# Design review: a minibinder against a CENP-V/GFA domain-containing protein

The target is a CENP-V/GFA domain-containing protein from Paremcibacter congregatus.

Target sequence: MICQSMTKEQADLPNRMTFSITQETYSARCLCGRIELHAQGDGQNVTLCHCDWCKRSSGAAFVPWVTFAKEDFVVTKGALKLFSSGAISERGFCPDCGATLTFHFPKTVDIALGAFDDPEAFRAKKHIWTSQQLPQIEFIDGLPRSEHE

Starting binder: QKLAAKYSNEYYRVFAWRDKDGDLQIAIVEKKKQGKAIQADKKYSKEFAEELLKAIEEENYEKIDEMLEEVAKQ

A model of the two together, with the target as the first chain:
Amino acid sequence: MICQSMTKEQADLPNRMTFSITQETYSARCLCGRIELHAQGDGQNVTLCHCDWCKRSSGAAFVPWVTFAKEDFVVTKGALKLFSSGAISERGFCPDCGATLTFHFPKTVDIALGAFDDPEAFRAKKHIWTSQQLPQIEFIDGLPRSEHE
Amino acid sequence: QKLAAKYSNEYYRVFAWRDKDGDLQIAIVEKKKQGKAIQADKKYSKEFAEELLKAIEEENYEKIDEMLEEVAKQ
């Protein structure tokens, strides 16, 4: 019983200590397997980004991103190569195979949907930056669309 | 269904989970080393990982802190 596990010992915890148990875990990797990523938590904010920078950095018509809090993310094998893309953001990729993997912000990290071992665990929620969307790529998903955000 | 755990104190963030093959995985991050790409510092023996996960599940914070101090010694 969860209530019983929060007894007197919980009241005596040191400052800044946090503890949680979750059933939602995710693994991702680059093409060559030299980089592995792990995330725990709610990857529910899944966006399809059509901005020019995401297209340029990936070489794809758009990028599906799954957003996690920075505290829920860890590199478990290898090391990302990071490219600073503006004052507060960085793009992570595999320097060996070129895989687009992450997009880092001060409090969150996005992981590219296609990098997950089980990408079908995620459902896109909206399109963003549709003002820069390639017109030759059509969608019939009925998802909300935002021209800029 | 698979269970996973997170633990954090002033110095460390810990992830524990079972992968798709059922093998226990542990990742430990020193917070003072937190950089732009948050990376686990080391790989750990199966015995150490199972002992740490058990301590986390039992909320044995004294044992957890002891084990994390051993990580700091290498």

All complexes here are modeled, and the binding outcomes drawn from them are predictions, not measurements.

## Round 1: I56L

The starting binder is the first template, the running best against which a substitution is judged. Its Ile56, in the first helix, rests against target Phe19. For I56L, the model expects binding to hold. Leucine reaches the same ring, suggesting that either branching pattern serves at this size. The template keeps Ile56.

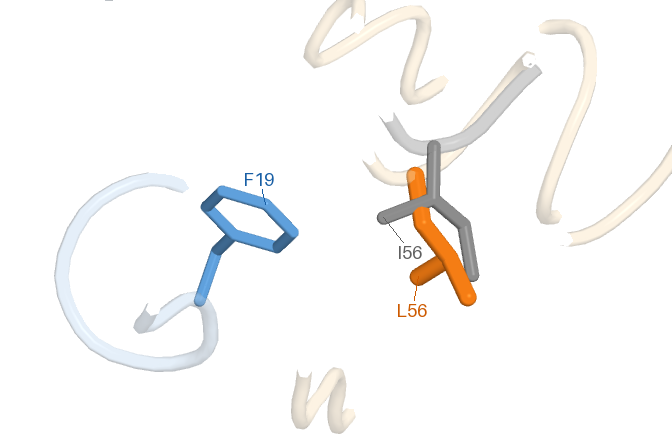
I56L beside target Phe19, with the old side chain in gray, the new one in orange and the target's residues in blue. These views use one predicted model apiece and draw its polar contacts as dashes; some don't hold up in repeat predictions, and the text doesn't count them.

## Round 2: I38W

Binder loop residue Ile38 touches target Lys70 and forms a backbone hydrogen bond with target Val75. With I38W, the binder is predicted to outperform the template, and it becomes the new one.

Trp38 keeps the backbone bond and lies against target Phe73, Val75, Leu82 and His104. The broad indole probably covers this largely nonpolar patch better than isoleucine can. The gain comes despite lost backbone bonds from binder Ala4 and Lys6 to target Thr22 and Ser20.

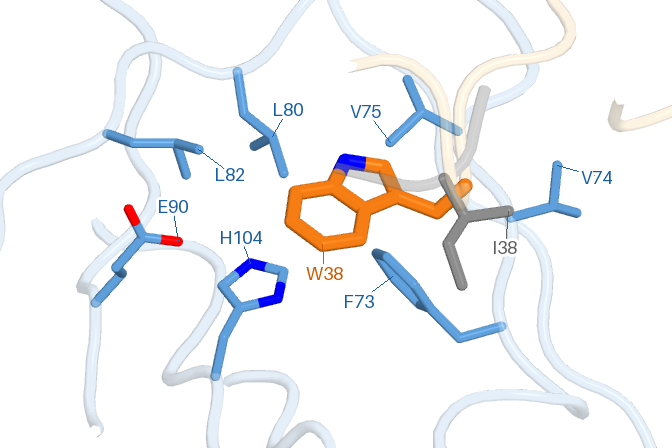
I38W among target Phe73, Val75, Leu80, Leu82 and His104.

## Round 3: I56A

This substitution trims binder Ile56, the helix contact with target Phe19, to a methyl group. As I read the prediction, I56A is a loss for binding, and it is dropped. Alanine still touches the ring but presumably buries less of it than isoleucine or leucine. The pose also shifts, adding backbone bonds along the binder's first strand and breaking the salt bridge from binder Asp65 to target Arg16, so the cause may not be purely local.

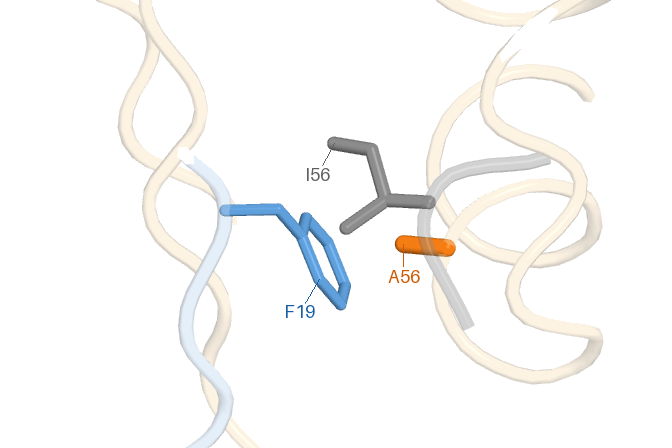
I56A beside target Phe19, with the old binder laid onto the new pose.

## Round 4: D65Y

Asp65, in the binder's second helix, pairs with the positive charge of target Arg16. The binder with D65Y is predicted to underperform the template, so Asp65 stays. Tyrosine meets target Leu13 instead, and the binder's first strand picks up contacts, but these apparently do not repay the lost salt bridge.

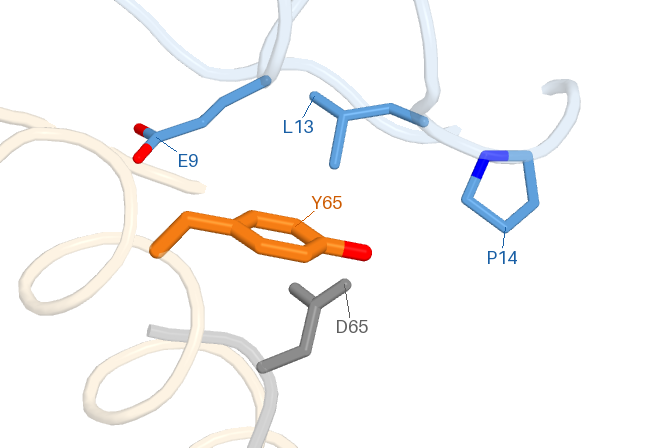
D65Y near target Glu9, Leu13 and Pro14, with the old binder laid onto the new pose.

## Round 5: Q1R

Gln1, at the binder's N-terminus, has no lasting contact with the target. Here is the computed call for Q1R: binding is flat. Arginine only grazes target Gln23 and is probably too exposed to matter. Backbone bonds to target Thr22 and Ser20 return without evident benefit, and the template is unchanged.

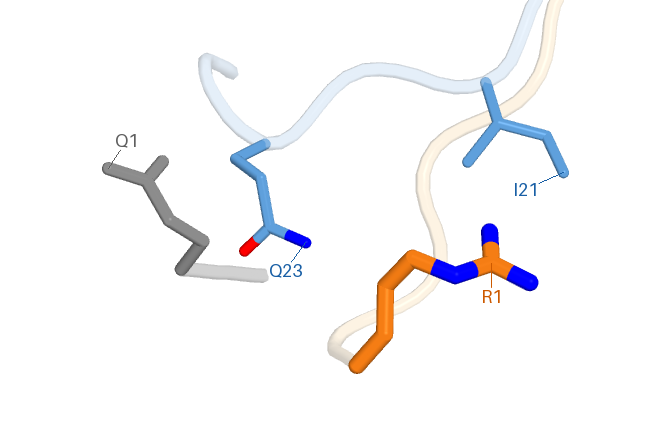
Q1R near target Ile21 and Gln23, with the old binder laid onto the new pose.

## Round 6: A5M/I56L/Y61F

Binder Ala5, in the first strand, and Ile56 both touch target Phe19, while binder Tyr61, in the second helix, leans on target Arg16. A5M/I56L/Y61F is expected to improve binding, and all three substitutions enter the template.

Met5 and Leu56 stay on target Phe19, and Phe61 now meets both that ring and target Met17. Binder Ala4 regains its backbone bond to target Thr22, while binder Asp65 loses its salt bridge. A fuller hydrophobic enclosure of the target's ring is a plausible reason for the gain. I56L alone is neutral in round 1, but no single substitution can be credited here.

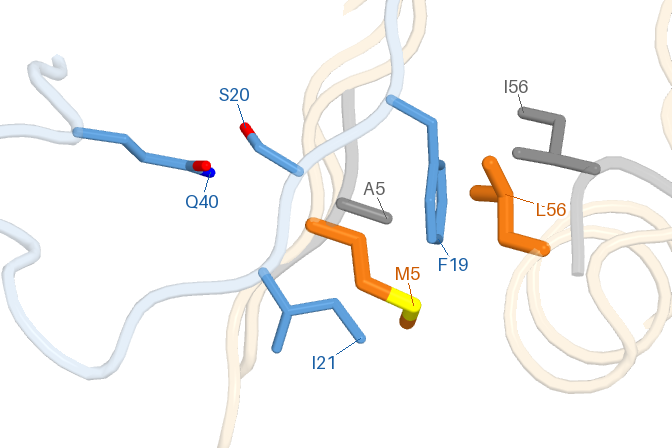
A5M and I56L with target Phe19, Ser20, Ile21 and Gln40.

## Round 7: Y7R

Tyr7, in the binder's first strand, lies across target Met17 and Phe19. For Y7R, the model expects binding to fall sharply, and Tyr7 is kept. Arginine reaches the same partners, but binder Leu56 and Glu59 come away from target Phe19. A flexible, charged side chain is likely a poor replacement for a ring in this nonpolar cluster.

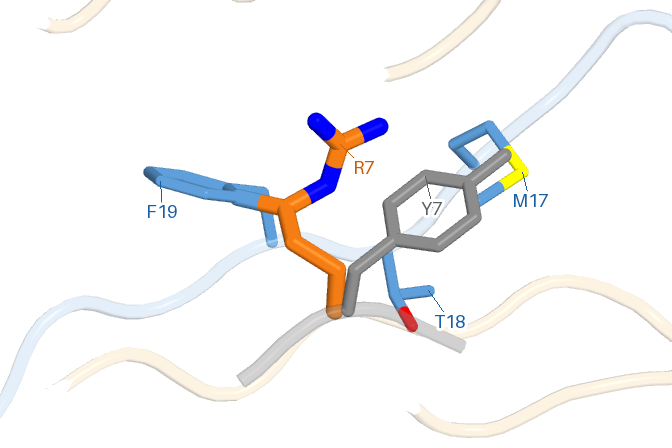
Y7R with target Met17, Thr18 and Phe19.

## Round 8: K6F

Binder Lys6, in the same strand, makes a backbone bond with target Ser20, touches target Gln40 and forms a salt bridge with target Asp72. Assessed in the model, the K6F binder underperforms the template and is set aside. Phenylalanine merely brushes target Thr18, Phe19 and Gln40, so it seems to give up both polar links for little packing.

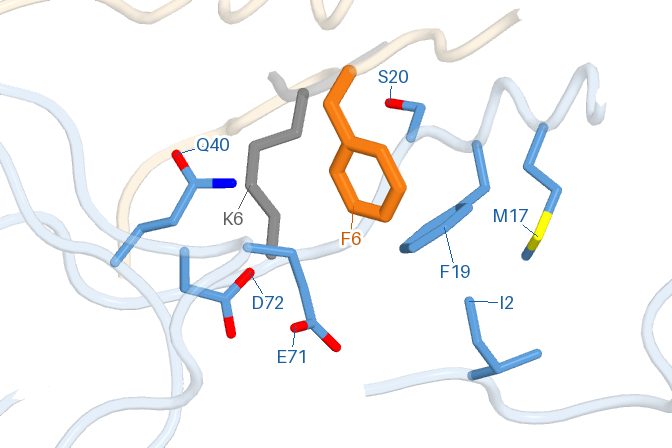
K6F near target Phe19, Ser20, Gln40 and Asp72.

## Round 9: Q39I

Binder loop residue Gln39 sits against target Val75 and hydrogen bonds to the backbone of target Gly78. I read Q39I as a predicted loss for binding, so Gln39 remains. Isoleucine only skims target Val74 and Val75. Its shorter, nonpolar side chain cannot make the hydrogen bond, which probably explains the cost.

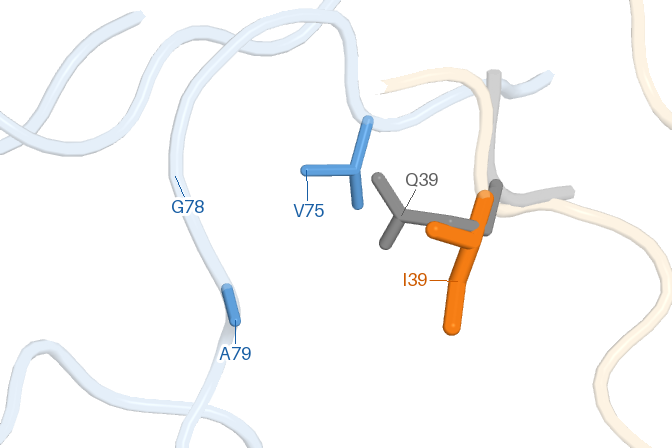
Q39I with target Val75, Gly78 and Ala79.

## Round 10: A4H/E10S/A16V

Binder Ala4 pairs its backbone with target Thr22 and touches target Gln40. Binder Glu10, in a loop, forms a salt bridge with target Arg16, and binder Ala16, in the second strand, hardly reaches target Gln40. The binder with A4H/E10S/A16V is predicted to trail the template, and none of the three is kept.

His4 retains the backbone bond but trades target Gln40 for Gln23 and Thr25. Ser10 touches target Pro14 and bonds to the backbone of target Asn15, while Val16 remains marginal. Binder Tyr7 and Phe61 both leave target Met17. That loss or the missing salt bridge could be responsible, but the substitutions cannot be separated.

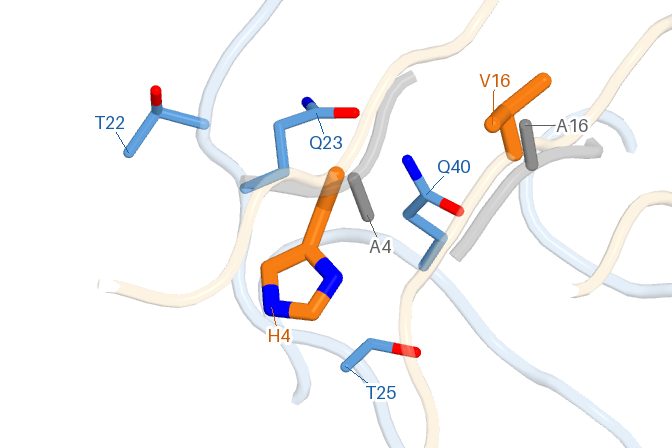
A4H and A16V with target Thr22, Gln23, Thr25 and Gln40.

## Round 11: W38F

Binder Trp38 now covers target Phe73, Val75, Leu80, Leu82 and His104. W38F is expected to leave binding as is, and the template keeps tryptophan. Phenylalanine gives up both leucines but holds the other partners and the backbone bond to target Val75. An aromatic ring on that part of the patch appears sufficient.

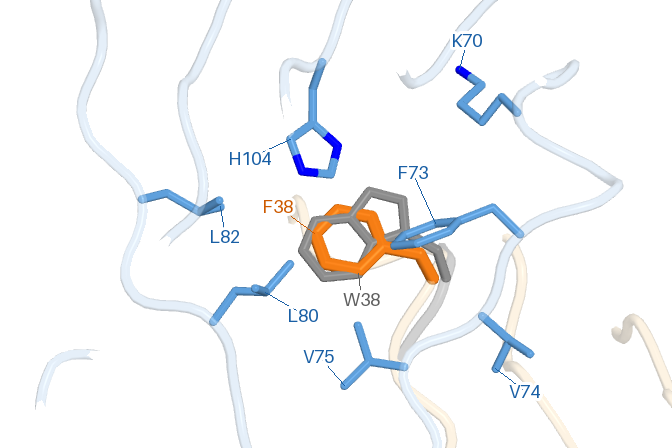
W38F among target Phe73, Val75, Leu80, Leu82 and His104.

## Round 12: Y7W

This substitution enlarges the ring that binder Tyr7 places on target Met17 and Phe19. For Y7W, the model expects binding to fall, and the template stands. Tryptophan makes only glancing contact with target Arg16 through Phe19, and binder Leu56 and Glu59 lose their hold on the latter. Aromatic character alone seems insufficient, perhaps because the indole is too large to seat here.

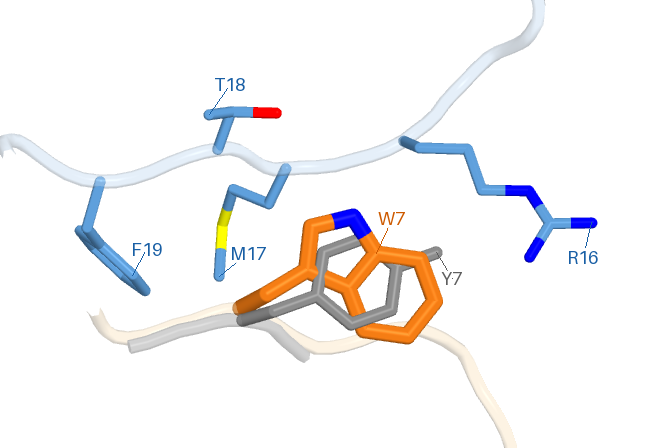
Y7W alongside target Arg16, Met17, Thr18 and Phe19.

## Round 13: A40V

Binder loop residue Ala40 makes a backbone hydrogen bond with target Val75. With A40V, the modeled binder underperforms the template, so Ala40 stays. Valine keeps the bond and adds contact with target Thr76, while binder Ala4 slips off target Gln40. These contacts do not clearly explain the result.

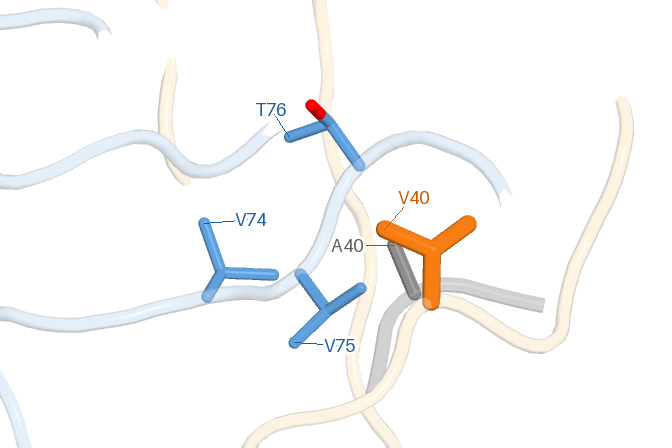
A40V with target Val74, Val75 and Thr76.

## Round 14: K2P

Lys2, just ahead of the binder's first strand, has only fleeting contact with target Thr22 and Gln23. As I read the prediction, K2P is a gain for binding, and it joins the template. Proline touches the same residues just as lightly, so the contacts offer no explanation. Its ring may stiffen the entry to the strand, though that is conjecture.

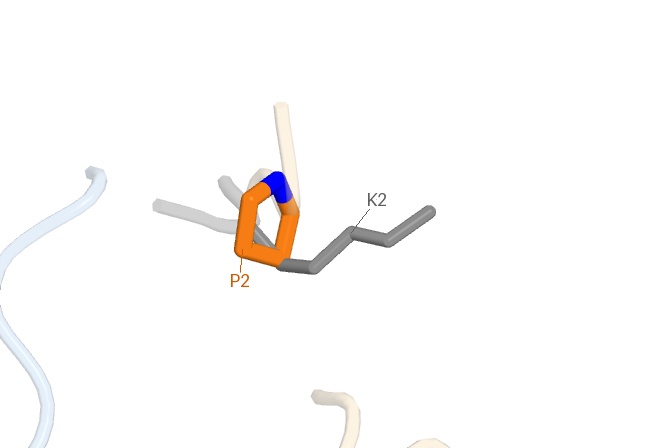
K2P, with no target residue close enough to be drawn.

## Round 15: F15M

Phe15, in the binder's second strand, nestles among target His38, Gln40, Asp72 and Val74. The binder with F15M is predicted to fall short of the template and is not retained. Methionine has the same neighbors, but binder Ala4 and Met5 lose their links to target Gln40, and binder Trp38 leaves target Leu80. A flat, rigid ring may brace this region better than a flexible chain.

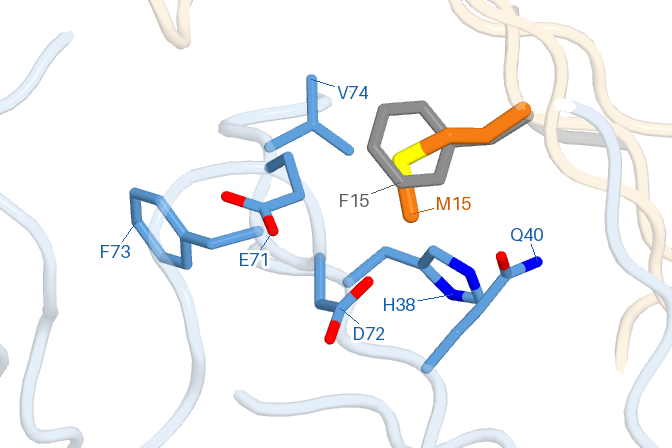
F15M among target His38, Gln40, Asp72 and Val74.

## Round 16: Y7E

Here an acid replaces binder Tyr7 over target Met17 and Phe19. The computed call for Y7E is that binding is far down, and tyrosine stays. Glutamate forms a salt bridge with target Arg16 and still touches target Phe19, but loses Met17. Since both charges fare worse than tryptophan, the site probably needs a neutral ring of the right size.

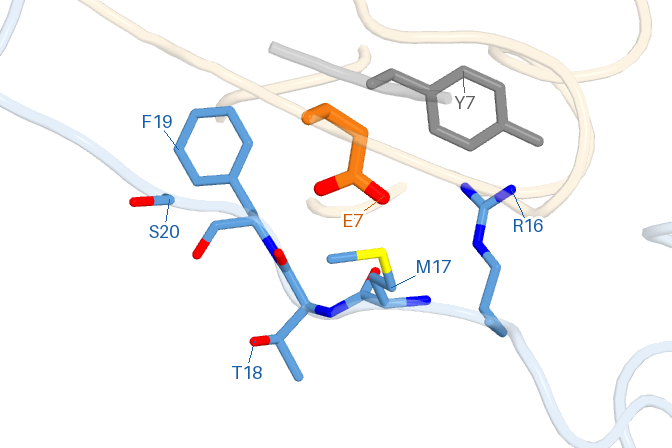
Y7E with target Arg16, Met17 and Phe19.

## Round 17: K6R

Binder Lys6 holds its backbone bond to target Ser20 and its salt bridge to target Asp72. K6R is expected to weaken binding, so lysine remains. Arginine keeps both links and adds hydrogen bonds to target Ser20 and the backbone of target Glu71, while binder Met5 loses its backbone bond to target Gln40. The contacts do not readily explain the drop; the bulkier head group may displace the strand.

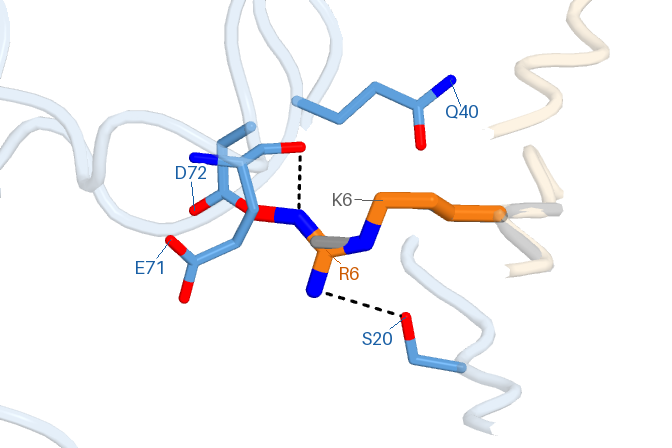
K6R with target Ser20, Gln40, Glu71 and Asp72.

## The final design: K2P/A5M/I38W/I56L/Y61F

The best design overall is the template from round 14, which is predicted to bind far better than the starting binder, with a confidently modeled interface.

Final binder: QPLAMKYSNEYYRVFAWRDKDGDLQIAIVEKKKQGKAWQADKKYSKEFAEELLKALEEENFEKIDEMLEEVAKQ

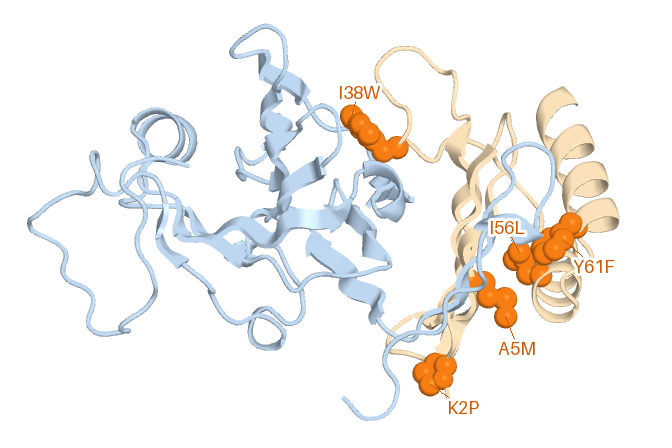
The final complex, with the target in pale blue, the binder in pale orange and the side chains that differ from the start as orange spheres.

## What this target wants

The predictions favor backbone pairing at two sites: binder Ala4, Lys6 and Ser8 with target Thr22, Ser20 and Thr18, and binder Trp38 and Ala40 with target Val75.

Around target Met17 and Phe19, they favor nonpolar packing. Binder Tyr7 is the most sensitive position tested, and Met5, Leu56 and Phe61 help as a set, although Leu56 has no steady target contact in the final model. On the patch formed by target Phe73, Val75 and His104, binder position 38 does best with tryptophan or phenylalanine. Elsewhere in the binder, the predictions prefer the ring of Phe15 against target His38 and Val74, Lys6 opposite target Asp72, Gln39 reaching the backbone of target Gly78, a small Ala40, and proline at position 2.

They argue against charge or extra bulk at binder position 7, alanine at 56, methionine at 15, and hydrophobic replacements at 6 or 39. Added contacts alone are a poor guide: K6R and A40V both make new ones, yet both are predicted to bind more weakly.